Student: The target is the addiction module toxin RelE, from unclassified Candidatus Omnitrophota.

Target sequence: MKKVSCEYFVTDSSWVPVREFIDSLVPKTQRKFFFVVGLLEEFGHKLPQPHAKYIGDEILELRFKGREGAIRVLYFFFHQDRAIFTNGFIKKSDKTPKNEREVAIQRRKLFLERTGKQK

Starting binder sequence: MNFTEEEKKVIKAALSIYKAVAEAQGYEVEFPKDFTEQEKLEFGYALLKQAKKFYPDLKSPEELLKALKEFLE

Computed backbone of the complex, before any changes:
């Protein structure tokens, strides 16, 4: 099975949104995130539901349950070997909120522009 | 990757736990349509590997399966 590496998206101002989100969770929930990240590293595109769901526009949703509720972390693949985490939230409804999805889409676009400039 | 028959038994137990816990939480486990039986075994093995990272002192398969269940719940 081809491994992927998981990375956080970093904003132009050096803010790391997903890291800050995960840091706000209790330690047991943080461990569940890293458990599921380990599965994503092993399985990449083939990570089964319920932990991974394609939500459209090249964006996927990493899913796990913690003390805080249903935790969601949005990500996209870059090439076949990198998964980039864009934003995280606690789910309040059945659907990914439109604002969170749009943030992920915009961060993916920015990431691709930066990577294209770096050669 | 080749698993012994004893390893397959533990891996299948891990997959059963994963499915049961997910279903108890209202989720349905869906493997990709092209997921082979070997890939399912490899996924079950990955569950055990992740549990072992968080509980490195556990030695027996029974202890590891119990820890996996409690962790997923």

All structures and outcomes here are computed predictions, not measurements.

Is predicted binding lower or higher with arginine in place of the binder's Gln50?

Tutor: Neither; essentially the same. Gln50, on helix 2, rests against target Phe35, Gly38 and Leu39. Arginine gives up Leu39 but adds a hydrogen bond to the Gly38 backbone and a salt bridge to target Glu42. These changes may cancel out. The starting binder remains the parent sequence, on which the next edit is made.

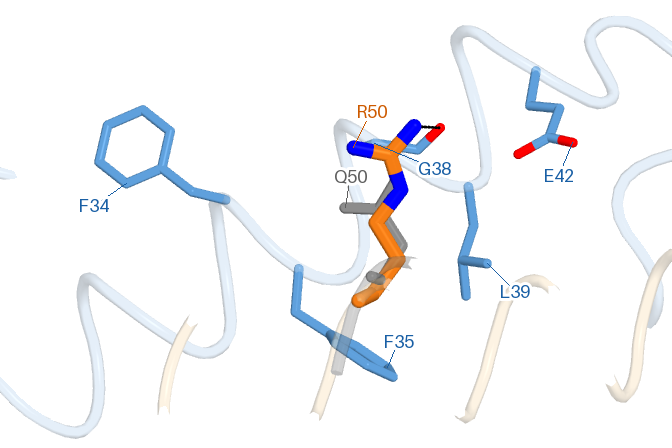
Arginine (orange) in place of binder Gln50 (gray), with target Phe35, Gly38, Leu39 and Glu42 in blue. Dashes in these pictures mark polar contacts in a single prediction; the description keeps to bonds found in a majority of the models.

Student: Does asparagine in place of binder Glu28 reduce the predicted affinity?

Tutor: No, it leaves it as is. This loop glutamate only grazes target Gln49 and Pro50, and asparagine grazes just Pro50, so there is probably little to lose. The edit is not kept.

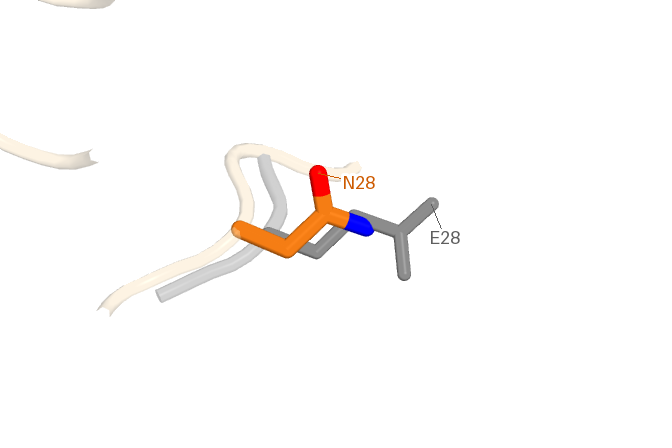
Asparagine in place of binder Glu28.

Student: Give a verdict on valine in place of binder Phe43: tighter, looser, or the same?

Tutor: Looser in the prediction, so the parent sequence stays. The ring reaches from helix 2 to both Pro48 and Phe43 of the target, while valine reaches only the latter. Contacts also shift elsewhere, but valine is probably too small to cover this hydrophobic patch.

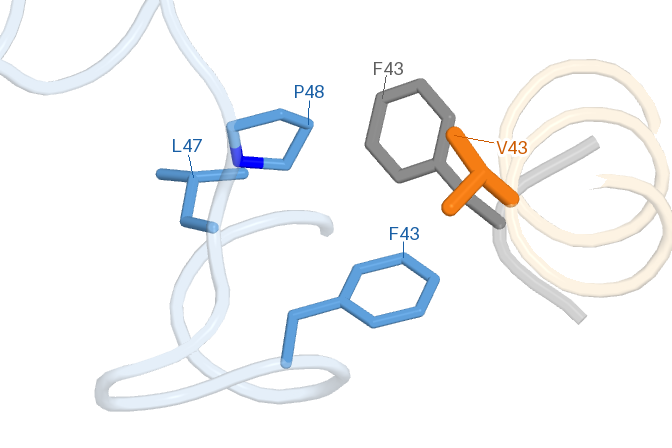
Valine in place of binder Phe43, with target Phe43, Leu47 and Pro48.

Student: Is modelled binding lower or higher with threonine in place of binder Leu47?

Tutor: Neither, and the edit is set aside. This helix 2 leucine touches target Phe35 and Leu39. The shorter threonine keeps only Phe35, which suggests that reaching Leu39 from here is dispensable.

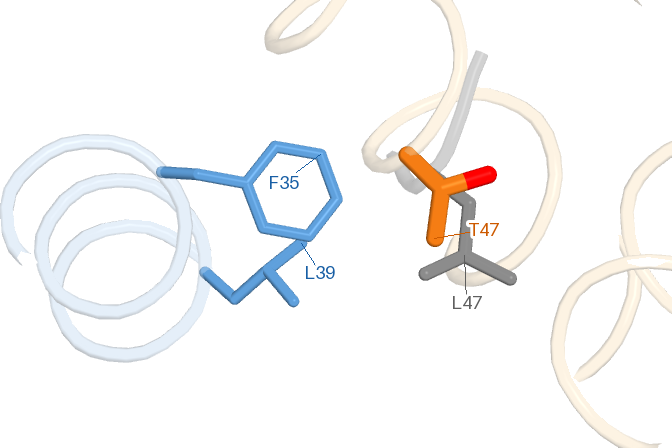
Threonine in place of binder Leu47, with target Phe35 and Leu39.

Student: Does arginine in place of binder Lys49 reduce the expected affinity?

Tutor: No, it stays about level. Either positive side chain forms a salt bridge from helix 2 to target Glu42, so the chemistry changes little. The parent sequence stands.

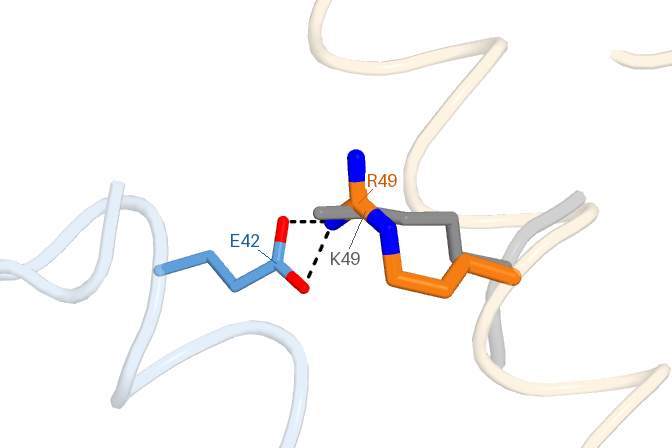
Arginine in place of binder Lys49, with target Glu42.

Student: What is the verdict on aspartate in place of binder Glu39?

Tutor: About the same predicted binding, so glutamate stays. Glu39, on helix 2, touches target Met1 and forms a salt bridge with target Lys46. Aspartate, one carbon shorter, keeps the first contact and loses the bridge, apparently at little cost.

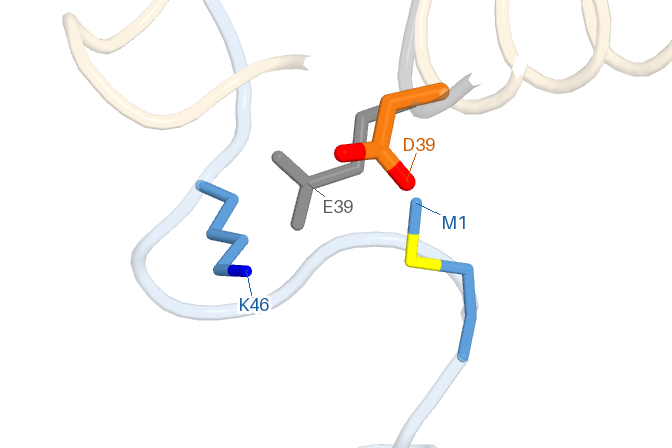
Aspartate in place of binder Glu39, with target Met1 and Lys46.

Student: Is computed binding lower or higher with tyrosine in place of binder Glu30?

Tutor: Neither; essentially the same. This loop residue hydrogen-bonds to target Gln49, backbone to backbone. Tyrosine preserves that bond, but its ring adds no target contact. The candidate is set aside.

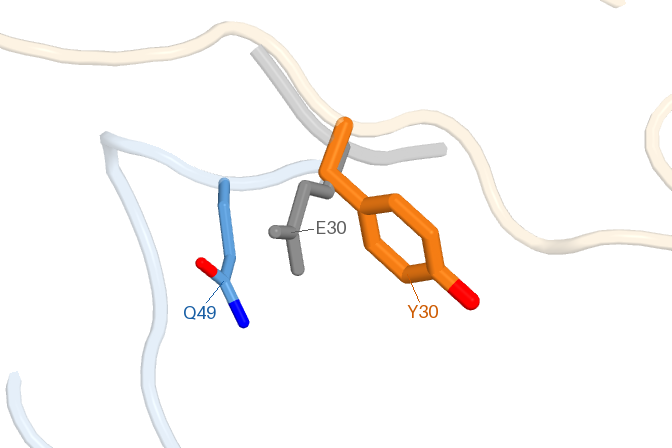
Tyrosine in place of binder Glu30, with target Gln49.

Student: Does isoleucine in place of binder Glu30 reduce the predicted affinity?

Tutor: No, it raises it. The backbone bond remains, and the side chain now lies against target Gln49, which neither glutamate nor tyrosine does. That contact may explain the gain, and a beta-branched residue may also favor an extended backbone suited to the pairing. This candidate becomes the parent sequence.

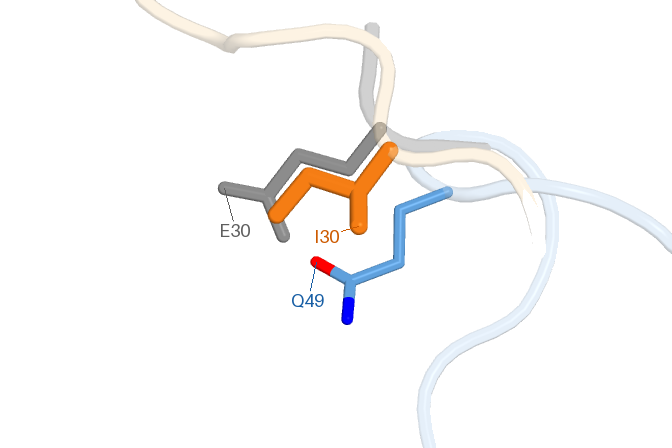
Isoleucine in place of binder Glu30, with target Gln49.

Student: Tighter, looser, or the same with aspartate in place of binder Tyr27?

Tutor: Tighter, as modelled. In the parent sequence, this loop tyrosine leans on target Pro50 and Arg63 and hydrogen-bonds to target Arg72. Aspartate loses that bond, keeps Pro50 and forms a salt bridge with Arg63. A negative charge seems to suit this basic patch better than a ring does. Asp27 is carried forward with Ile30.

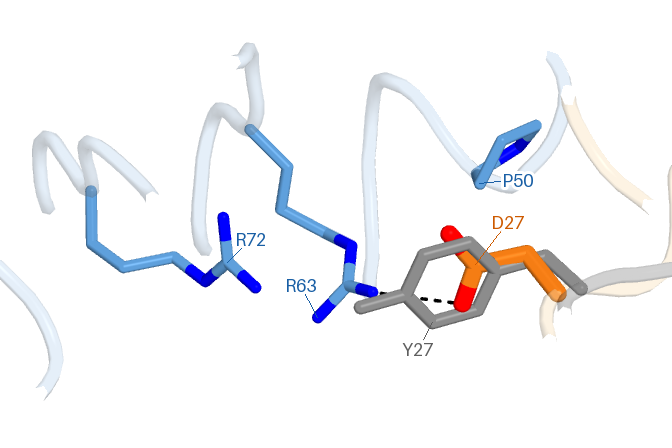
Aspartate in place of binder Tyr27, with target Pro50, Arg63 and Arg72.

Student: Is predicted binding lower or higher with lysine in place of binder Gln25?

Tutor: Lower. Gln25, on helix 1, sits against target Lys65, whereas lysine hardly reaches it. Repulsion between the two positive charges is a plausible cause. Glutamine stays.

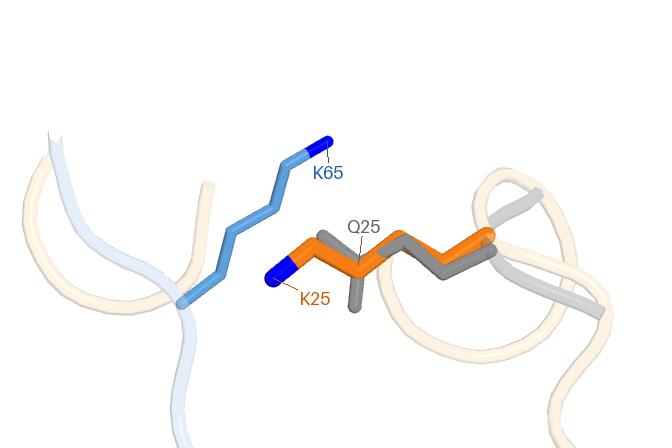
Lysine in place of binder Gln25, with target Lys65.

Student: Does glutamine in place of binder Glu39 reduce the computed affinity?

Tutor: No, it leaves it much as it is. The neutral amide loses the salt bridge to target Lys46 and only brushes target Phe43. As with aspartate, the bridge appears to matter little. The parent sequence is unchanged.

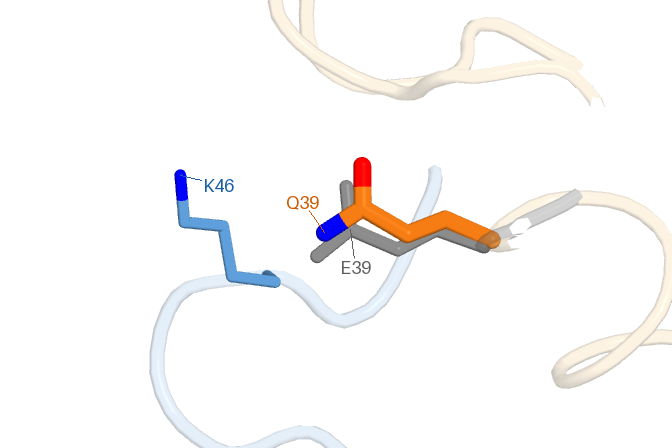
Glutamine in place of binder Glu39, with target Lys46.

Student: Give a verdict on glutamate in place of binder Asp34.

Tutor: Much the same predicted binding, so aspartate stays. In this comparison, either acid makes only glancing contact from the loop to target Lys46, and the extra length seems to offer nothing.

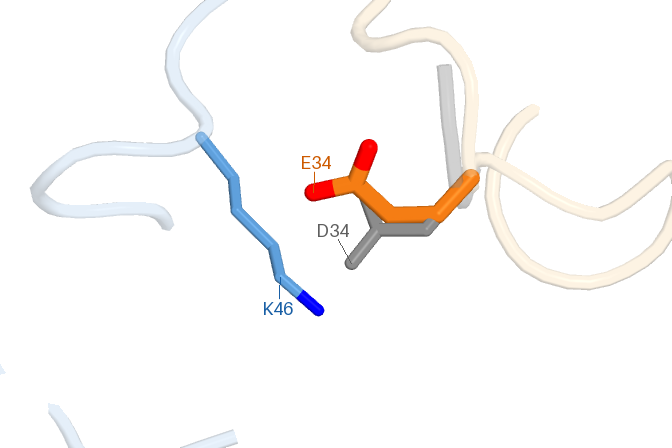
Glutamate in place of binder Asp34, with target Lys46.

Student: Is expected binding lower or higher with asparagine in place of binder Lys49?

Tutor: Neither. The salt bridge to target Glu42 disappears, and asparagine finds no lasting partner. Elsewhere, the binder gains contacts with target Lys32, Phe35 and Leu39. Either these compensate or the bridge contributes little. The edit is not kept.

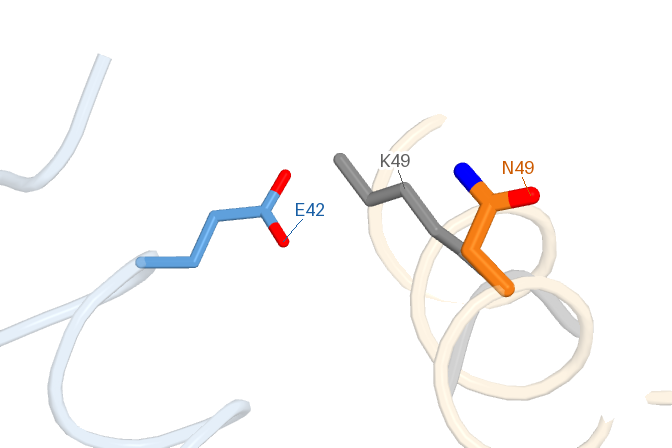
Asparagine in place of binder Lys49, with target Glu42.

Student: Does leucine in place of binder Ala51 reduce the predicted affinity?

Tutor: No, it raises it greatly. Its own contacts do not explain this, since both residues merely skim target Phe35 from helix 2. Elsewhere, binder Phe43 gains contact with target Leu39, binder Gln50 hydrogen-bonds to target Glu42, and the backbone of binder Glu70 bonds to target Lys28. Binder Phe54 and Leu68 lose touch with target Phe34 and Phe35, respectively. Perhaps leucine fills space within the binder and adjusts how its helices meet the target. Leu51 joins the parent sequence.

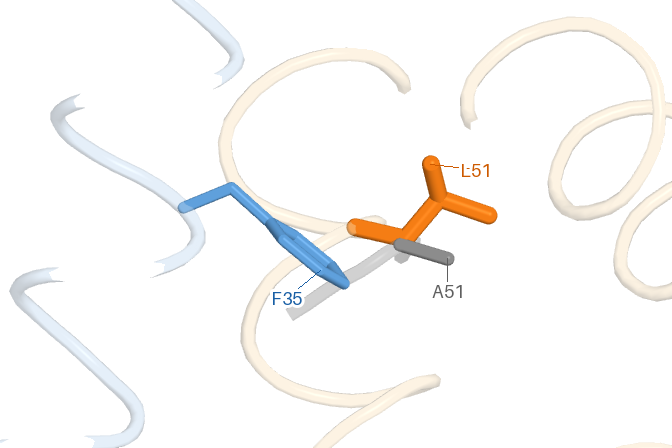
Leucine in place of binder Ala51, with target Phe35.

Student: Tighter, looser, or the same with lysine in place of binder Leu47?

Tutor: Looser, by prediction. Lysine keeps leucine's contacts with target Phe35 and Leu39 and adds a hydrogen bond to target His51. However, binder Tyr18 loses its own bond to His51, and binder Gln50 loses its bond to target Glu42. Since threonine is tolerated in an earlier parent sequence, the trouble may be a long, charged side chain disturbing its neighbors, rather than polarity itself. Leucine stays.

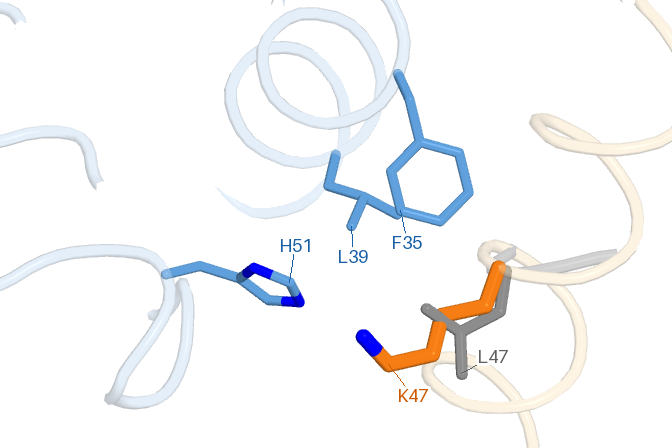
Lysine in place of binder Leu47, with target Phe35, Leu39 and His51.

Student: Is modelled binding lower or higher with methionine in place of binder Gln50?

Tutor: Far lower, so glutamine stays. Methionine still covers target Phe35, Gly38 and Leu39, but cannot donate a hydrogen bond to target Glu42. Farther off, binder Asp27 switches from target Arg63 to Lys65, and binder Gln25 and Asp34 lose their contacts with target Lys65 and Lys46. The tolerated arginine also engages Glu42, so a polar group here may help seat the whole interface.

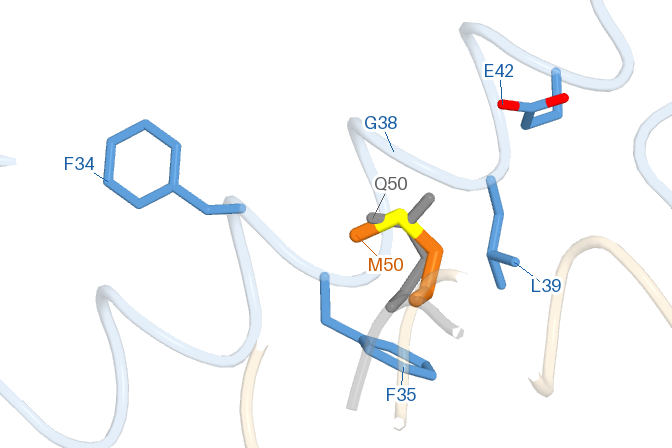
Methionine in place of binder Gln50, with target Phe35, Gly38, Leu39 and Glu42.

Student: Which candidate is best overall?

Tutor: The one with aspartate in place of Tyr27, isoleucine in place of Glu30 and leucine in place of Ala51. Its interface is modelled with confidence, and it is predicted to bind far better than the starting binder.

Its sequence: MNFTEEEKKVIKAALSIYKAVAEAQGDEVIFPKDFTEQEKLEFGYALLKQLKKFYPDLKSPEELLKALKEFLE

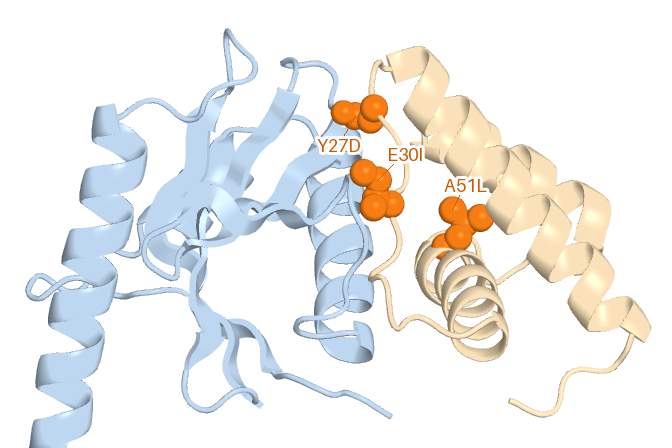
The final complex, with the target pale blue, the binder pale orange and the side chains that differ from the start as orange spheres.

Student: What does this target want from a binder?

Tutor: The predictions favor a hydrophobic center, with binder Phe43, Leu47, Phe54 and Phe71 covering the target's helical surface around Phe35, Leu39 and Phe43, and leucine rather than alanine at binder position 51. Along the target's loop, they favor binder Ile30 against Gln49, alongside binder Phe31 and Phe35 on Pro48 and binder Tyr18 on His51.

Among polar positions on the binder, they favor an acid at 27, facing target Arg63, and a hydrogen-bond donor at 50, facing target Glu42. The salt bridges from binder positions 39 and 49 each appear optional. The binder edits to avoid are shrinking Phe43 to valine, putting lysine at 25 or 47, and trading the polar Gln50 for methionine.